# Designing a minibinder against a Streptomyces STAS domain-containing protein

The target is a STAS domain-containing protein from Streptomyces.

Target sequence: MVISTRFDFPRAFVVAMWGRTDLETSERLDAVFDEAIASELPVIVDLAGLAFCDARLLGHLLAVRLRRTLILVGPSSDQLQCRFALTGAARVLEVQPGLTAALAHLSR

Starting binder sequence: LRRLIRRIRQFEFILETLRVIIYYLERHIRDNPDPSEEDIEDLEYFEGRYKKTKRERDEAKRELRRERRRN

Computed backbone of the complex, before any changes:
């Protein structure tokens, strides 16, 4: 799995992910999301490159959501989008279609 | 038969997702001395969805057992 982080100061801390989560990425995920929370900025997590969101990643997303403004970009998989809808996760996880839309949402 | 098995698998995935959401909301509320009304309402919402989905999954499992006895 590939993870990219950047500041879009002062608007957001941006995390982008590609590939699949696995055991080897667990420590990197912890560090990335700790940095996101420490930034004290709104957090954008771009999931469009992920084929799958497991329970560990979901837990990280929720931990951020409870401390910071969190916006998700994606996921692009119809199966993942449908599963978010069927669980009602959109009640607590804001999803936008792209980075431009996510940044615009923060300006509201 | 295959449709029933797929439905049960879908329910199990939904229940797993709901358990994660409920776990984090419960922990947040427990650790916060003054939890927001919104956090409490969200927890109740997801607990409700969990109970409903569990009943539907259990019903689908009973139906699968009946179908297997006939076939």
């Amino acid at each position: 799995m590939v993870i990219s982080t950047r500041f879009d100061f002062p608007r957001a801390f941006v995390v982008a992910m590609w590939g699949r989560t696995d055991l080897e990425t667990s420590e990197r995920l912890d560090a990335v999301f700790d940095e996101a929370i420490a930034s004290e900025l709104p957090v954008i997590v771009d999931l469009a490159g992920l084929a799958f969101c497991d329970a560990r990643l979901l837990g990280h997303l929720l931990a951020v959501r409870l401390r910071r403004t969190l916006i998700l970009v994606g996921p692009s998989s119809d199966q993942l989008q449908c599963r978010f809808a069927l669980t009602g996760a959109a009640r607590v996880l804001e999803v936008q279609p792209g980075l431009t839309a996510a940044l615009a949402h923060l300006s509201r | 038969l295959r449709r029933l098995i797929r439905r049960i698998r879908q329910f199990e995935f939904i229940l797993e997702t709901l358990r994660v959401i409920i776990y984090y909301l419960e922990r947040h509320i427990r650790d916060n001395p003054d939890p927001s009304e919104e956090d409490i309402e969200d927890l109740e919402y997801f607990e409700g969805r969990y109970k409903k989905t569990k009943r539907e999954r259990d019903e689908a499992k009973r139906e699968l057992r009946r179908e297997r006895r006939r076939n």

All structures and binding outcomes described here are computed predictions, not measurements.

## L to Y at position 18, Y to F at position 24

On the binder's first helix, L18 contacts target T87, and Y24 lies against target G59, L62 and A63. The mutant is predicted to bind more weakly, so the starting sequence remains the working design, the best so far and the basis for each comparison. No reliable bound structure emerges to show which substitution is responsible.

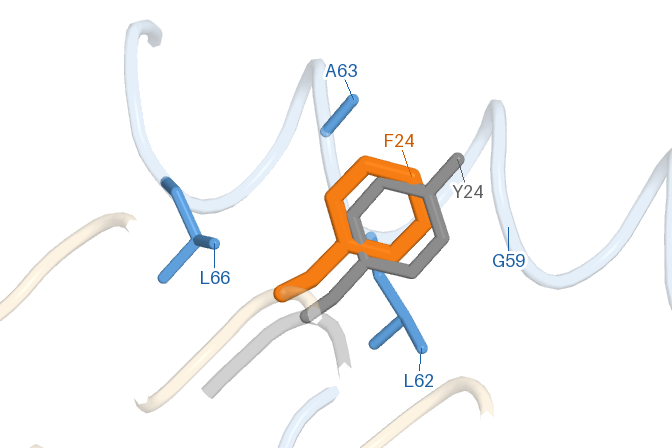
Y to F at position 24 near target G59, L62, A63 and L66, with the old side chain gray, the new one orange and target residues blue. Here and below, any dashes link polar atoms that lie close in one sampled model; the text counts only contacts that most of the models share.

## E to K at position 41, Y to T at position 45

On the binder's second helix, E41 grazes target R91, while Y45 rests against it. The pair is predicted to impair binding severely and is dropped. The mutant cannot be placed with confidence, but a lysine near the positive R91 may be repelled.

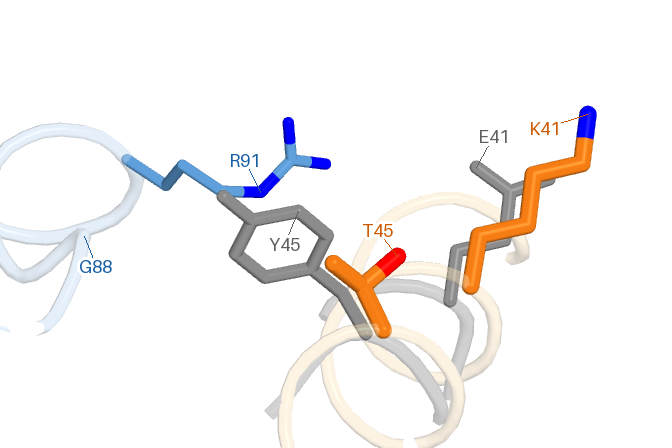
Y to T at position 45 and E to K at position 41, with target G88 and R91.

## E to V at position 16, Y to H at position 24

Binder E16 just reaches target A55, and Y24 covers target G59, L62 and A63. Weaker binding is predicted, and neither substitution is kept. The bound geometry is uncertain, though polar histidine may suit this nonpolar patch poorly.

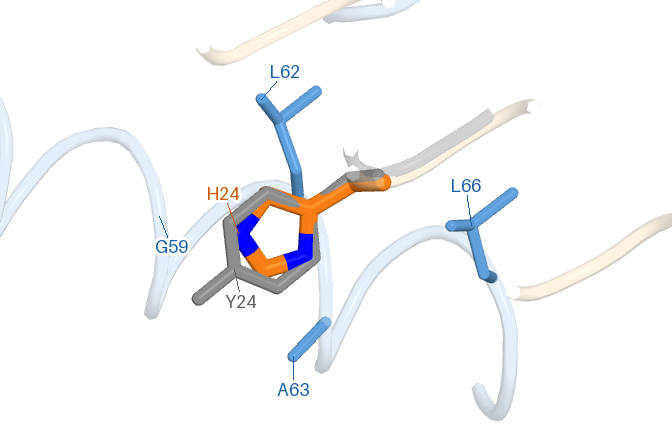
Y to H at position 24, with target G59, L62, A63 and L66.

## Y to F at position 45

This substitution removes the hydroxyl from binder Y45, which leans on target R91. Predicted binding is about the same, and the working design keeps tyrosine. F45 still contacts R91, suggesting that the hydroxyl adds little, although binder R49 loses a hydrogen bond to the backbone of target T87.

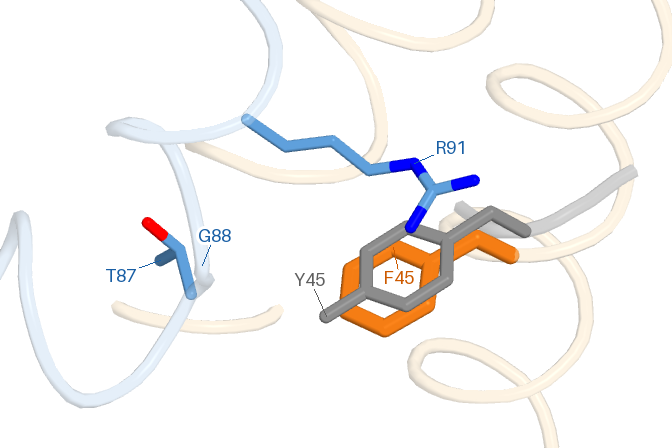
Y to F at position 45, with target T87, G88 and R91.

## D to Y at position 42

Binder D42, on the second helix, forms a salt bridge with target R91 and contacts target V92. Tyrosine is predicted to impair binding, so aspartate stays. There is no dependable model of this complex, but a neutral ring cannot supply the salt bridge, a likely cause.

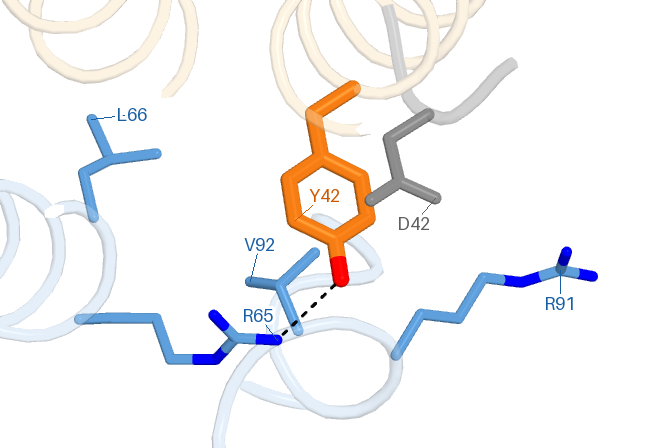
D to Y at position 42, with target R65, L66, R91 and V92.

## L to N at position 18, E to R at position 38

Binder L18 touches target T87, while E38, on the second helix, has no consistent partner. The pair leaves predicted binding essentially unchanged and is not adopted. N18 largely withdraws from T87, which binder F13 now contacts. R38 hydrogen-bonds to the backbone of target R91 but brings two positive charges together, so gains and losses may cancel.

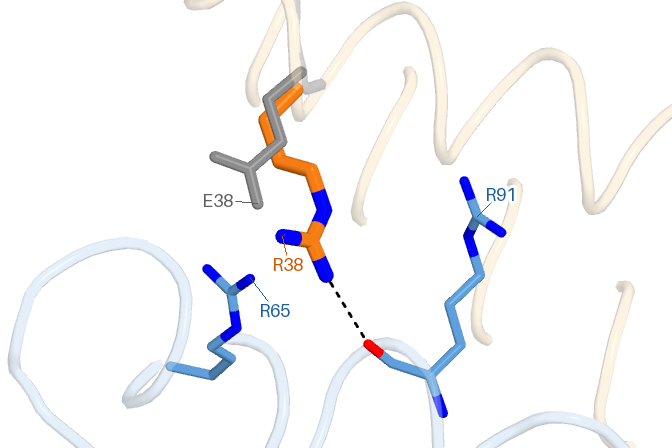
E to R at position 38, with target R65 and R91.

## T to D at position 17, Y to V at position 24

On the binder's first helix, T17 sits against target L58 and T87, and Y24 against target G59, L62 and A63. This mutant is predicted to bind far more tightly and becomes the working design.

Both new residues retain those contacts, and D17 adds a salt bridge with target R83. Binder I14 now reaches R83, and binder L25 meets target L62 and L66, while binder F13, V20 and I21 lose target R83, L58 and A89, respectively. The charge pair plausibly helps, and compact valine may let the helix settle differently, but their contributions cannot be separated.

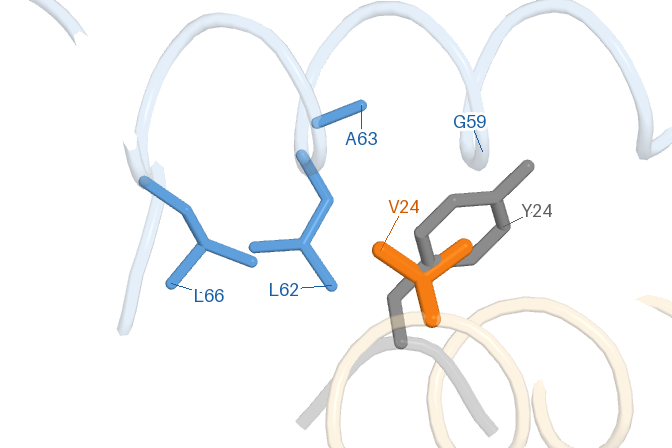
Y to V at position 24, with target G59, L62, A63 and L66.

## L to E at position 18, D to A at position 42

Binder L18 contacts target T87, and D42 pairs with target R91 and touches V92. Predicted binding is much weaker, and the working design stands. No trustworthy pose is available, but alanine cannot form the salt bridge, and glutamate may be costly to bury beside T87.

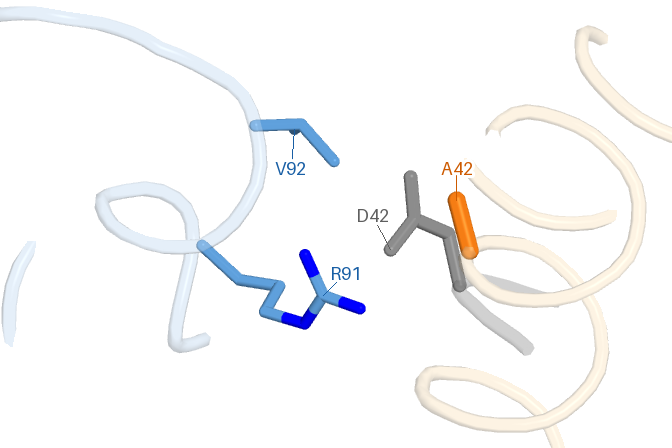
D to A at position 42, with target R91 and V92.

## D to I at position 39, F to L at position 46

On the binder's second helix, D39 brushes target L66, while F46 spans target G88, A89, R91 and V92. These substitutions are predicted to impair binding and are discarded.

I39 fits against L66, but L46 keeps only G88 and V92. Among other shifts, binder D42 moves its salt bridge from target R91 to R65, and binder R49 loses its hydrogen bond to the target T87 backbone. The losses around R91 may outweigh the new nonpolar contact.

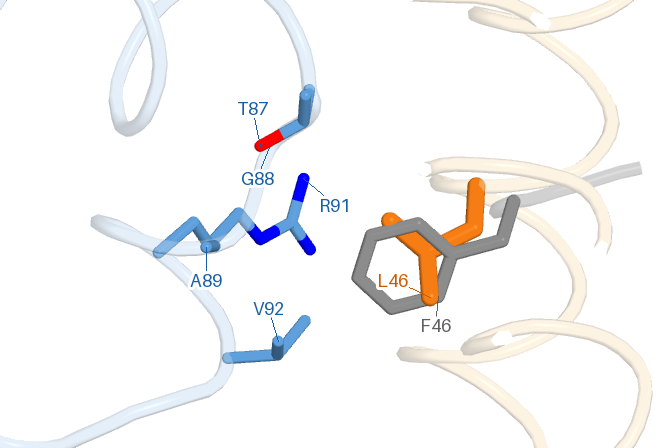
F to L at position 46, with target T87, G88, A89, R91 and V92.

## I to F at position 21

Binder I21, on the first helix, touches target L62. Phenylalanine is predicted to improve binding and is carried forward. Its ring reaches target L58 and A89 as well as L62, probably filling this hydrophobic surface more completely, even though binder F46 gives up target A89 and R91.

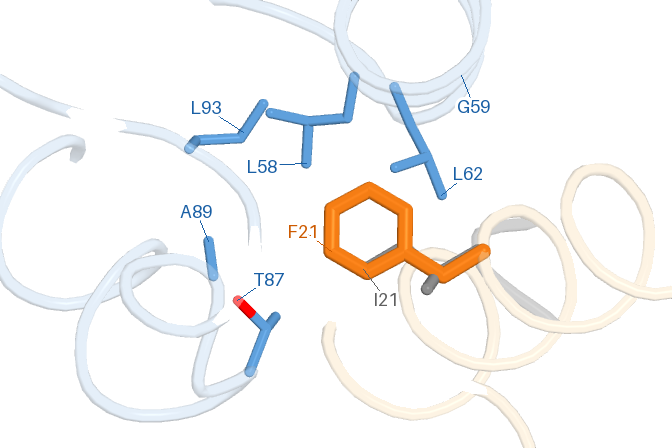
I to F at position 21, with target L58, G59, L62, T87, A89 and L93.

## F to H at position 11, I to A at position 14

On the binder's first helix, F11 makes no lasting contact, while I14 meets target R83, L86 and T87. Tighter binding is predicted, and both substitutions enter the working design.

H11 and A14 each contact L86. Binder Q10 gains target C82, and binder F13 gains target F52 and R83, although binder F46 and R49 lose contacts around target T87 and G88. The small alanine may let its neighbours approach the target, but neither substitution is tested alone.

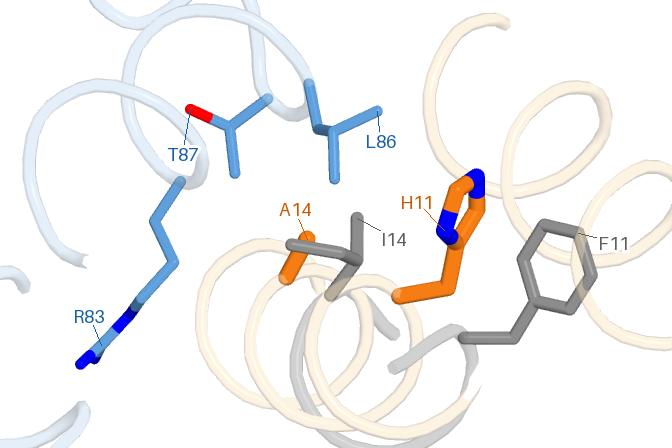
I to A at position 14 and F to H at position 11, with target R83, L86 and T87.

## D to E at position 17, D to S at position 42

Binder D17 and D42 form salt bridges with target R83 and R91, respectively. The mutant is predicted to bind far more weakly and is set aside. S42 hardly reaches R91. E17 keeps its bridge, but binder Q10 loses target C82, and binder F13 loses target F52 and R83. Both the missing charge pair and the displaced neighbours may contribute.

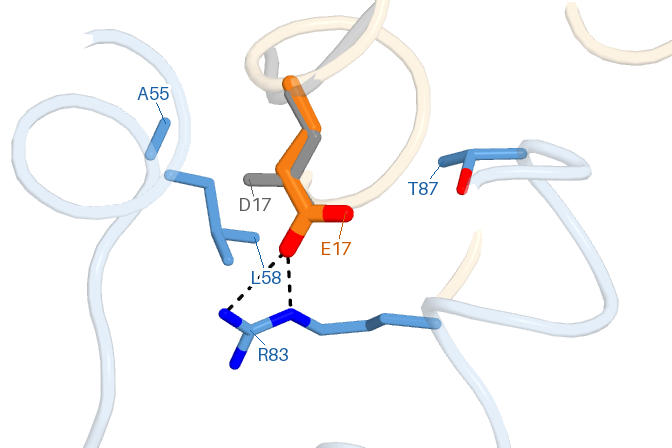
D to E at position 17, with target A55, L58, R83 and T87.

## H to R at position 11, D to E at position 17

Binder H11 rests on target L86, and D17 pairs with target R83 beside L58 and T87. Together the substitutions are predicted to impair binding greatly, so neither is retained. R11 only skims L86. E17 preserves the salt bridge, yet binder Q10 and F13 again lose the same contacts. This recurrence suggests that glutamate is too long here, despite its matching charge.

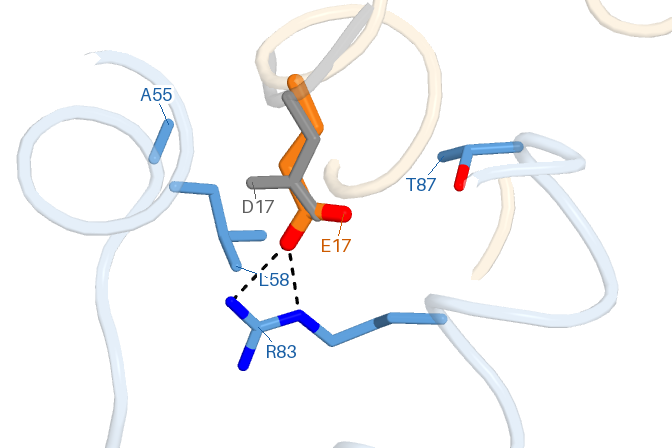
D to E at position 17, beside target A55, L58, R83 and T87.

## E to M at position 16, L to S at position 18

In the working design, E16 contacts target A55 and L18 contacts target T87. This pair is predicted to bind more weakly and is not kept. Both contacts become marginal, and binder R49 also leaves T87. A new hydrogen bond from binder D17 to T87 and wider contacts for binder F21 apparently fail to compensate.

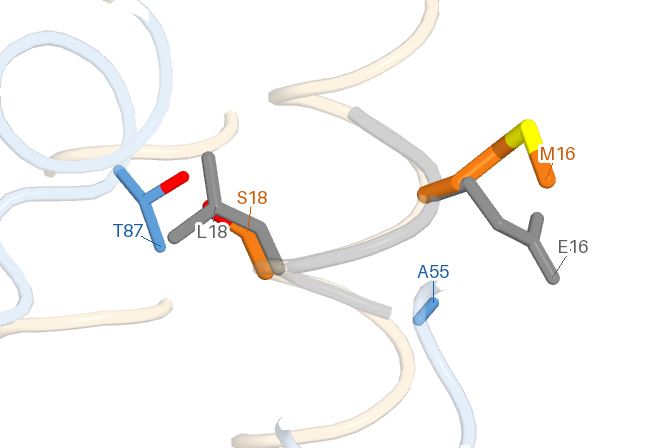
L to S at position 18 and E to M at position 16, with target A55 and T87.

## Y to F at position 45

Binder Y45 now lies against target G88 and R91. Removing its hydroxyl again makes little difference to predicted binding, and tyrosine stays. F45 keeps both contacts, which presumably come from the ring.

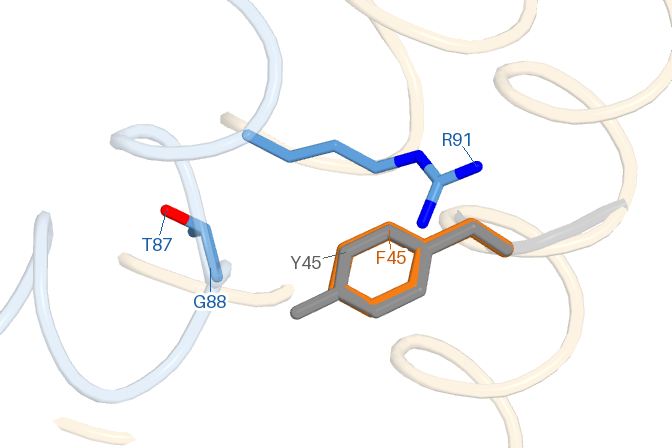
Y to F at position 45, beside target T87, G88 and R91.

## V to I at position 20, Y to N at position 45

Binder V20, on the first helix, touches target A55, and Y45 touches target G88 and R91. Predicted binding holds roughly level, leaving the working design unchanged. I20 adds target R56, while N45 scarcely reaches R91. Binder E41 forms a salt bridge with R91, which may help offset the missing ring.

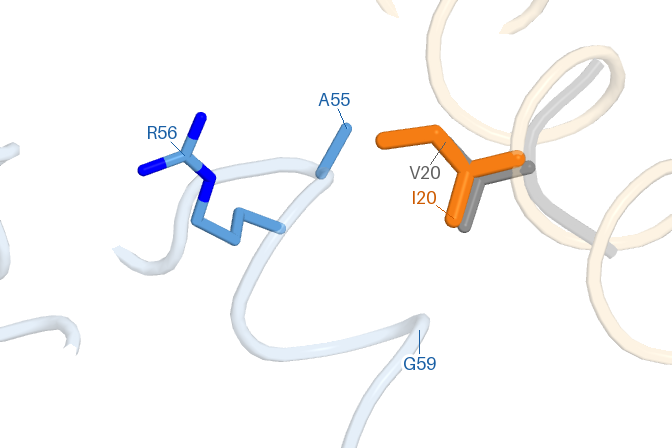
V to I at position 20, with target A55, R56 and G59.

## The final design

The best design overall is predicted to bind far more tightly than the start. It carries F to H at position 11, I to A at position 14, T to D at position 17, I to F at position 21 and Y to V at position 24.

Final sequence: LRRLIRRIRQHEFALEDLRVFIYVLERHIRDNPDPSEEDIEDLEYFEGRYKKTKRERDEAKRELRRERRRN

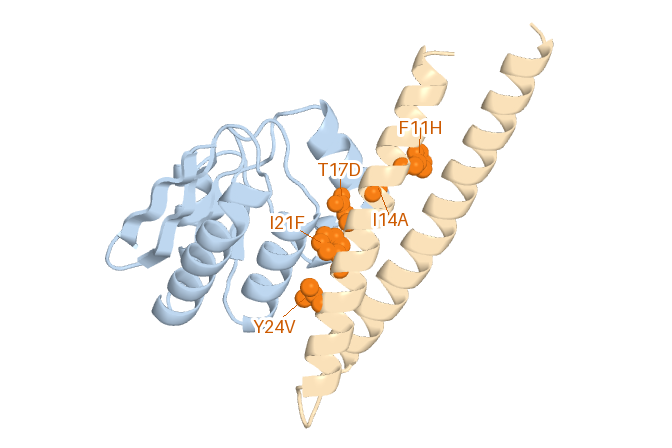
The final complex, with the target pale blue, the binder pale orange and side chains that differ from the start as orange spheres.

## What this target wants from a binder

The predictions favor a hydrophobic centre flanked by salt bridges. At the centre, binder position 21 prefers phenylalanine to isoleucine against target L58, L62 and A89, the only gain traced to a single substitution. Nonpolar binder V24 and L25 extend the coverage toward target A63 and L66. On the flanks, aspartates at binder positions 17 and 42 pair with target R83 and R91.

Beside target L86, the favored binder combination is H11 with a small A14, with F13 reaching target F52 and R83. On the binder's second helix, F46 covers target V92, and R49 hydrogen-bonds to the backbone of target A85 and L86. Binder position 45 accepts tyrosine or phenylalanine.

The predictions argue against replacing binder D42. With less certainty, because these substitutions come in pairs, they also disfavor lengthening binder D17 to glutamate, shrinking F46 to leucine, and placing lysine at position 41 near target R91.